# Antibody recognition of a DUF2442 domain-containing protein

The target is a bacterial DUF2442 domain-containing protein.

Target sequence: MNPRIKQVIPRDDYKLLLFFTNGEKGVYDCLHLLDFGVFKELQDKNYFKLAKALHGTVVWPHEQDICPDTLYLDSVKENA

Starting antibody Fv, numbered sequentially along each chain: VH: EVKLVESGGGLVKPGGSLKLSCAASGFTLSSLILSWIRQTPEKRLEWVATILDVSSDTYYPDSVKGRFTISKDNARNTLYLQMSSLRSGDTALYYCTRRSSSLLGLTVWGQGTTVTVSS VL: DVLMTQTPLSLPVSLGDQASISCRSSQSLLNKVLGNKLEWYLQKPGQSPKLLIYKASNRFSGVPDRFSGSGSGTDFTLKISRVEAEDLGVYYCFQTSNESFTFGSGTKLEIK

Predicted starting complex, target first:
Amino acid sequence: MNPRIKQVIPRDDYKLLLFFTNGEKGVYDCLHLLDFGVFKELQDKNYFKLAKALHGTVVWPHEQDICPDTLYLDSVKENA
Amino acid sequence: EVKLVESGGGLVKPGGSLKLSCAASGFTLSSLILSWIRQTPEKRLEWVATILDVSSDTYYPDSVKGRFTISKDNARNTLYLQMSSLRSGDTALYYCTRRSSSLLGLTVWGQGTTVTVSS
Amino acid sequence: DVLMTQTPLSLPVSLGDQASISCRSSQSLLNKVLGNKLEWYLQKPGQSPKLLIYKASNRFSGVPDRFSGSGSGTDFTLKISRVEAEDLGVYYCFQTSNESFTFGSGTKLEIK
Repeated sequence: MNPRIKQVIPRDDYKLLLFFTNGEKGVYDCLHLLDFGVFKELQDKNYFKLAKALHGTVVWPHEQDICPDTLYLDSVKENA
Repeated sequence: EVKLVESGGGLVKPGGSLKLSCAASGFTLSSLILSWIRQTPEKRLEWVATILDVSSDTYYPDSVKGRFTISKDNARNTLYLQMSSLRSGDTALYYCTRRSSSLLGLTVWGQGTTVTVSS
Repeated sequence: DVLMTQTPLSLPVSLGDQASISCRSSQSLLNKVLGNKLEWYLQKPGQSPKLLIYKASNRFSGVPDRFSGSGSGTDFTLKISRVEAEDLGVYYCFQTSNESFTFGSGTKLEIK
């Protein structure tokens, strides 16, 4: 089972800084999602910044969420 | 090296079914957006299906909605297109493609697999 | 659905000429966050399509600077300042607005 999200920091450029349960951190780029379905609402920066970690993934108030395995596998890891 | 290879095309009668495969190498199929695009004998390019990795949501044009299903198997690193109720208008070269995470267009294309629907 | 009208359908040129291809959409492709959701592709004979331009005007990596895209909203243009033999093939515009994607009909760039 891949590590889960314990903390998220949304950035002004539609990226998410992710802190994982195994101590890794990474950056996930949300731009590709902004034209699709419920994720169109994320285009509003004030709404985007409401992202929070919940139940091991990232969620927004109107029930957008992202598969936690995708967040781990597709984020660019920043630890050195 | 990043590569997509389509397979499973062939000759099928109208009303028939066919499942196309797209094997990915050089990256994990958990890529952000994967699509099938087809090219008709008249050289028109037509979008056929898209799957989001983050939610597994799928999108189709009306012309194939209800007849085609895009899916993927991350363990096998393979994208699929299940086609049913095939018509002569579905005859085409079918490409799988990947859209870049930074909203760059369709940056990776396979060589395609040919589907011919003929009585 | 967004209708994409591409002109001309065939564009005969001499090597070294300028070439200009027009693409018009039935709806605005401008998104205030994502920019103009318009891409240009070249398909050379026997090959799959290759991305040239994204967001209407940005050249993809490795695309020569003789290619330029312009326009916004509903009217877009691809220009080639000096056509070379490697530029021959079929050019497609492609809109990516919403969950619906549409190609133009193509413009064949060929030697006259």

All structures and binding outcomes described here are computed predictions, not measurements.

## Around target Phe36

The first mutant carries heavy-chain Tyr59→Ala, at a CDR-H2 position that rests against target Phe36. Predicted recognition is poorer, and the starting design remains the incumbent, the best so far. No reliable binding mode emerges, but alanine is probably too short to replace the ring.

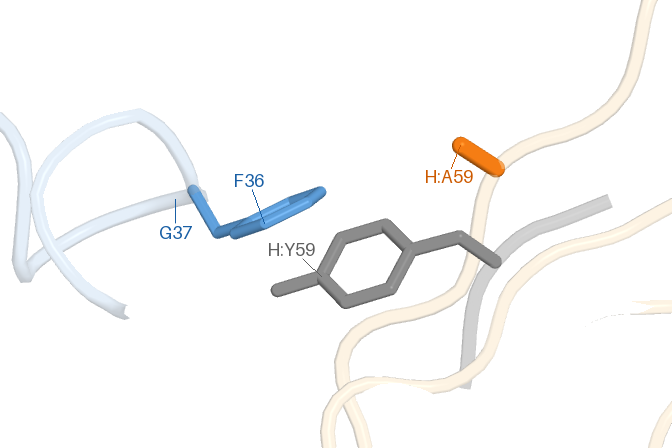
Heavy-chain Tyr59→Ala, with the old side chain gray, the new one orange, and target Phe36 and Gly37 blue. In every panel, a dashed line is a polar contact in that particular model; the description keeps to bonds found in a majority of the models.

The next mutant combines heavy-chain Thr50→Ile and Tyr59→Trp with light-chain Lys37→Arg and Phe101→Trp. The threonine has no steady partner, both aromatics touch target Phe36, and the lysine forms a salt bridge with target Asp35. The modelled interface binds better, making this the incumbent. The isoleucine and heavy-chain tryptophan meet Phe36, the light-chain tryptophan only grazes it, and arginine keeps the bridge. Fuller enclosure of Phe36 may outweigh contacts lost elsewhere with target His32 and Thr70.

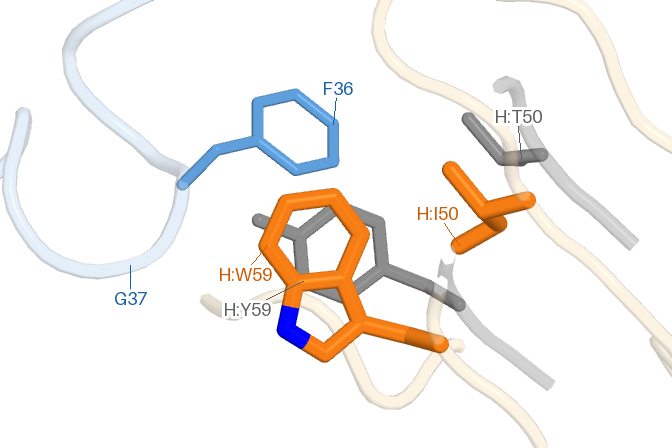
Heavy-chain Tyr59→Trp and Thr50→Ile, with target Phe36 and Gly37.

## CDR-H3 and the flanking loops

Heavy-chain Ser101→Asn and Leu104→Phe replace a serine that brushes target His32 and a leucine with no lasting contact. The pair renders the binder more potent in prediction and is carried forward. Asparagine lies against His32 and hydrogen-bonds to target Asp74, while phenylalanine covers target Leu31 and His32. Light-chain Asn98 also gains a backbone hydrogen bond to target Asp35. Either substitution could account for the improvement.

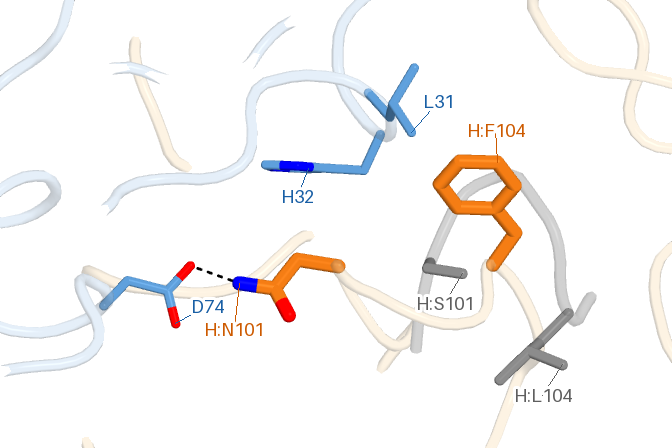
Heavy-chain Ser101→Asn and Leu104→Phe, with target Leu31, His32 and Asp74.

Heavy-chain Thr28→Lys, at a position without steady contact, accompanies light-chain Val33→Met, where valine touches target Tyr14 and Gln43. The combination impairs computed binding and is set aside. Lysine finds no partner, while methionine keeps both of valine's and adds target Leu34, so the contacts do not explain the loss.

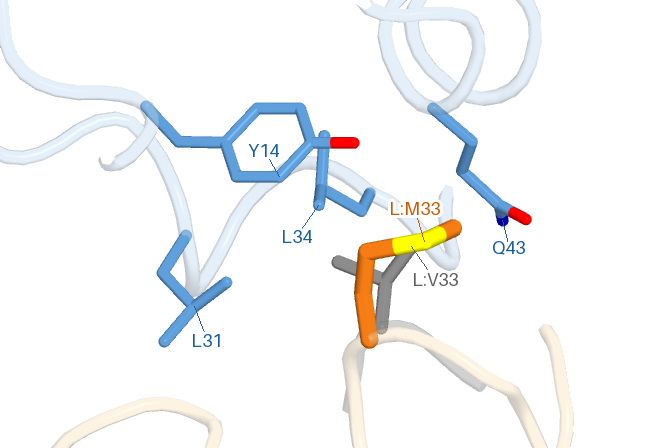
Light-chain Val33→Met, with target Tyr14, Leu31, Leu34 and Gln43.

Heavy-chain Asp53→Ser is joined by the heavy-chain reversions Trp59→Tyr, Asn101→Ser and Phe104→Leu. The aspartate hydrogen-bonds to target His32 and, through its backbone, Thr70, but sits near the like charge of target Asp74. The others contact target Phe36, His32, Asp74 and Leu31. The target is expected to be bound far worse than by the incumbent, which stays. The hydrogen bonds to His32 and Asp74 disappear, along with the phenylalanine's packing and some light-chain contacts, apparently outweighing any relief of repulsion.

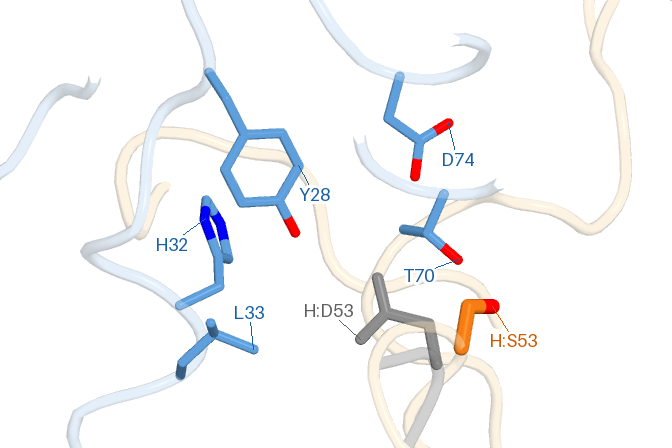
Heavy-chain Asp53→Ser, with target His32, Thr70 and Asp74.

## Facing target Phe36, Phe39 and Lys40

Heavy-chain Leu52→Tyr alters a side chain nestled among target Leu33, Phe36 and Phe39. The predicted binding outlook is strongly negative, and leucine is kept. The mutant cannot be placed with confidence; a larger, hydroxyl-bearing ring may not fit this nonpolar cluster.

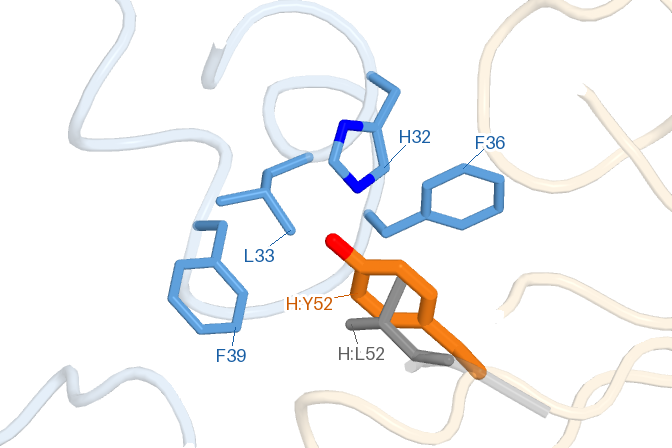
Heavy-chain Leu52→Tyr, with target His32, Leu33, Phe36 and Phe39.

Light-chain Glu99→Pro replaces a CDR-L3 residue that touches target Phe36 and forms a salt bridge with target Lys40. Modelled recognition is far poorer, so glutamate stays. Proline still reaches Phe36, but the bridge is gone, and light-chain Asn98 and Trp101 lose their contacts. This suggests a distorted loop as well as a missing charge.

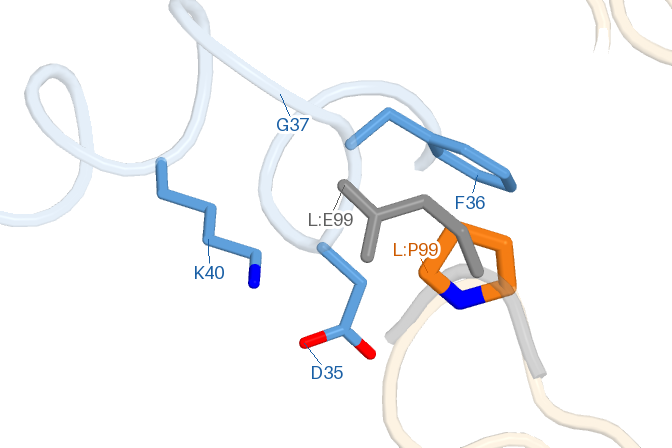
Light-chain Glu99→Pro, with target Asp35, Phe36, Gly37 and Lys40.

## Across the heavy-chain face

Heavy-chain Ser31→Thr adds a methyl group to a CDR-H1 residue lying against target Asp74. The interface is predicted to bind better, and this mutant becomes the incumbent. Threonine retains Asp74 and also reaches target Leu73, whose nonpolar side chain plausibly suits the extra carbon.

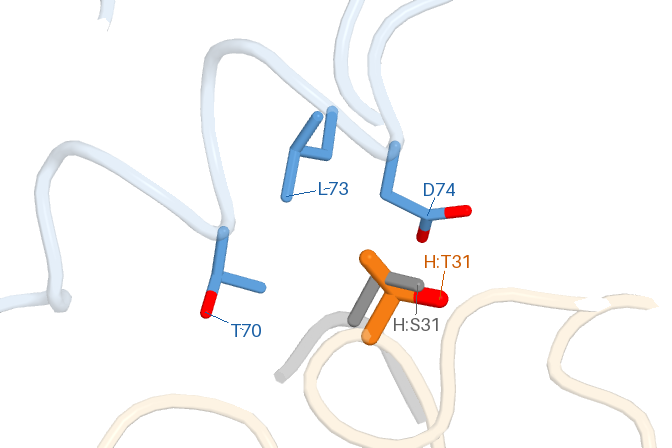
Heavy-chain Ser31→Thr, with target Thr70, Leu73 and Asp74.

Heavy-chain Leu52→Glu changes the leucine that meets target Leu33, Phe36 and Phe39. It renders the binder far less potent in the model and is dropped. Glutamate retains only Phe36, and neighbouring heavy-chain Asp53 loses its hydrogen bonds. Burying a carboxylate probably costs more than new light-chain contacts with target Gly37 and Gln43 repay.

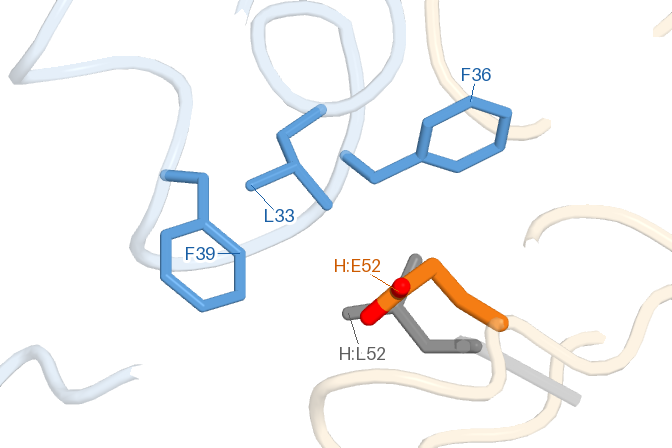
Heavy-chain Leu52→Glu, with target Leu33, Phe36 and Phe39.

Heavy-chain Ser30→Ala, Arg99→Lys and Asn101→Val come with light-chain Arg37→Tyr. On the target, the serine skims Thr70 and Leu73, the heavy-chain arginine meets Phe36 and the His32 backbone, the asparagine engages His32 and Asp74, and the light-chain arginine pairs with Asp35. The set severely impairs predicted binding and is not kept. No dependable complex emerges, though valine and tyrosine presumably forfeit the Asp74 hydrogen bond and Asp35 salt bridge.

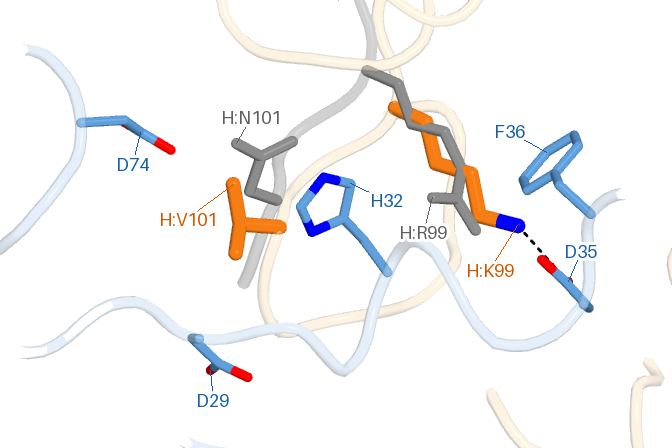
Heavy-chain Asn101→Val and Arg99→Lys, with target His32, Asp35, Phe36 and Asp74.

Heavy-chain Ile50→Thr restores the starting residue where isoleucine touches target Phe36. The target is expected to be bound worse than by the incumbent, so isoleucine remains. Threonine scarcely reaches the ring, and new light-chain hydrogen bonds to target Gly37 and Lys40 do not compensate. This lone reversion indicates that isoleucine contributes in its own right, probably through nonpolar packing.

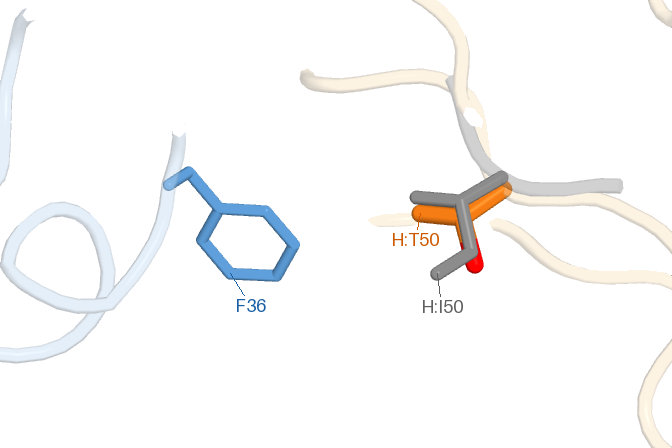
Heavy-chain Ile50→Thr, with target Phe36.

## Around CDR-H1 and CDR-L1

Heavy-chain Ile33→Lys and Arg99→Ile are combined with light-chain Leu34→Trp and Thr96→Ile. Both heavy-chain residues contact target His32 and Phe36; the leucine lies on target Leu31, Leu34 and Asp35, and the threonine grazes that aspartate. The computed binding outlook is strongly negative, leaving the incumbent in place. Without a trustworthy structure, a charge beside Phe36 and the bulk of tryptophan are only candidate causes.

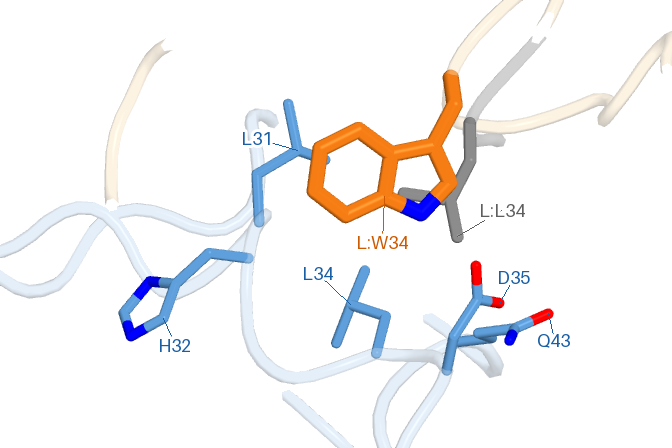
Light-chain Leu34→Trp, with target Leu31, Leu34 and Asp35.

Light-chain Lys32→Ser changes a residue with no persistent target contact. Predicted recognition is poorer, and lysine is retained. Serine is equally unengaged, and light-chain Asn98 gains a hydrogen bond to target Lys40, so the contacts leave the decline unexplained.

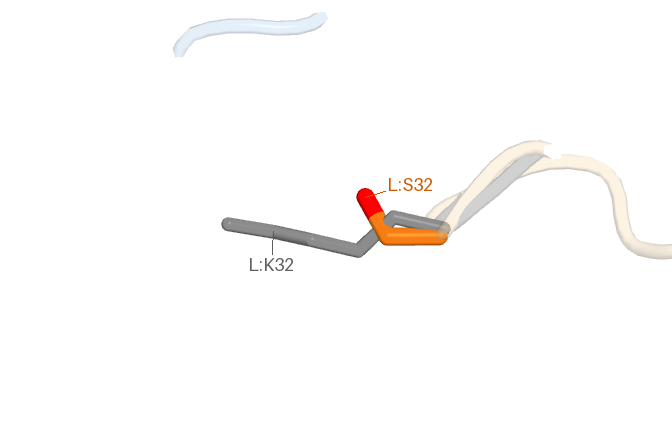
Light-chain Lys32→Ser, with no target residue near enough to draw.

Heavy-chain Thr31→Gln and light-chain Leu34→His replace the threonine on target Leu73 and Asp74 and the leucine on target Leu31, Leu34 and Asp35. The modelled interface binds far worse, and neither is adopted. Glutamine makes a backbone hydrogen bond to Asp74 but leaves Leu73, histidine keeps only target Leu31, and light-chain Asn98 loses its bond to Asp35. Reduced nonpolar packing at either site may be responsible.

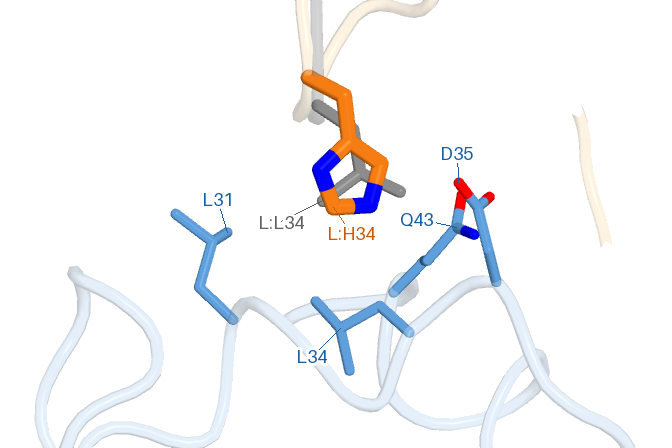
Light-chain Leu34→His, with target Leu31, Leu34, Asp35 and Gln43.

Heavy-chain Leu32→Ser replaces a leucine that touches target Tyr28, His32 and Asp74 in the starting design but has no steady partner in the incumbent. It renders the binder more potent in prediction and is carried forward. Serine makes no stable contact either, but heavy-chain Val54 now meets target Thr70, and light-chain Asn98 hydrogen-bonds to target Lys40. The benefit seems indirect, perhaps a shift in how the loops settle.

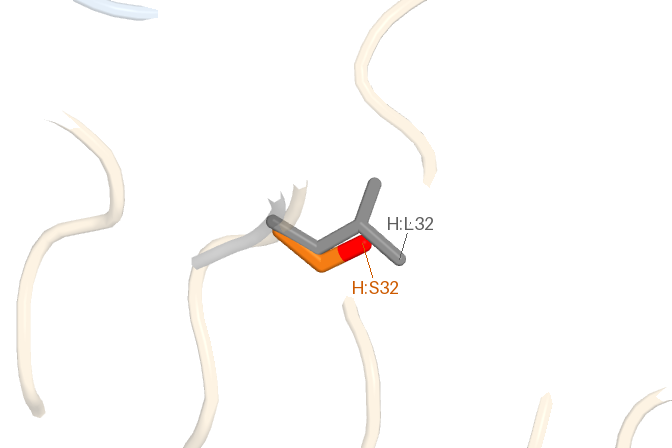
Heavy-chain Leu32→Ser, with no target residue near enough to draw.

## Along target Asp35 to Lys40

Heavy-chain Asp57→Asn and Arg99→Thr accompany light-chain Ser97→Arg and Asn98→Ser. On the target, the aspartate brushes Phe39, the arginine rests on Phe36, the serine skims Asp35, and the asparagine hydrogen-bonds to Asp35 and Lys40. Together the substitutions greatly impair predicted binding, and the incumbent stands. The binding mode is uncertain, so lost support for Phe36 and Lys40 is only a possible reason.

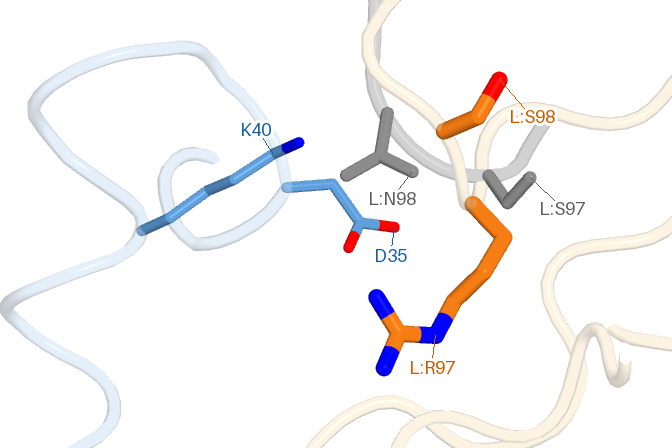
Light-chain Asn98→Ser and Ser97→Arg, with target Asp35 and Lys40.

## The whole interface

The best design is the incumbent established by heavy-chain Leu32→Ser, and it is predicted to bind far better than the start. It also carries heavy-chain Ser31→Thr, Thr50→Ile, Tyr59→Trp, Ser101→Asn and Leu104→Phe, with light-chain Lys37→Arg and Phe101→Trp.

Final sequence: VH: EVKLVESGGGLVKPGGSLKLSCAASGFTLSTSILSWIRQTPEKRLEWVAIILDVSSDTWYPDSVKGRFTISKDNARNTLYLQMSSLRSGDTALYYCTRRSNSLFGLTVWGQGTTVTVSS VL: DVLMTQTPLSLPVSLGDQASISCRSSQSLLNKVLGNRLEWYLQKPGQSPKLLIYKASNRFSGVPDRFSGSGSGTDFTLKISRVEAEDLGVYYCFQTSNESWTFGSGTKLEIK

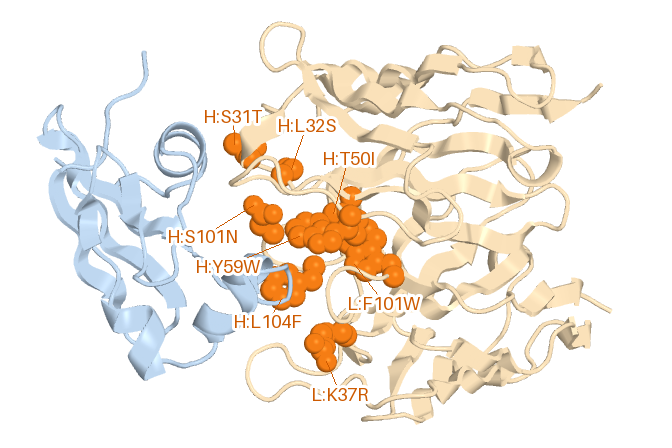
The final complex, with the target pale blue, the binder pale orange, and side chains that differ from the start as orange spheres.

The predictions favor a nonpolar enclosure for target Phe36: aliphatic heavy-chain Ile33, Ile50 and Leu52, with aromatics at heavy-chain 59 and light-chain 101. Nearby, heavy-chain Val54 covers target Leu33, Phe39 and Ile66. Along target Leu31, His32, Leu73 and Asp74, they favor compact heavy-chain Thr31 and the heavy-chain pair of hydrogen-bonding Asn101 and aromatic Phe104. Light-chain Leu34 adds nonpolar packing, while light-chain Arg37 and Glu99 complement the charges of target Asp35 and Lys40. Among positions without steady contact, serine is preferred at heavy-chain 32 and lysine at light-chain 32.

The predictions disfavor tyrosine or glutamate at heavy-chain 52, small side chains at heavy-chain 50 and 59, and proline at light-chain 99. They also suggest keeping heavy-chain Arg99 and light-chain Leu34: every mutant replacing either is predicted to bind far worse, although neither is changed alone.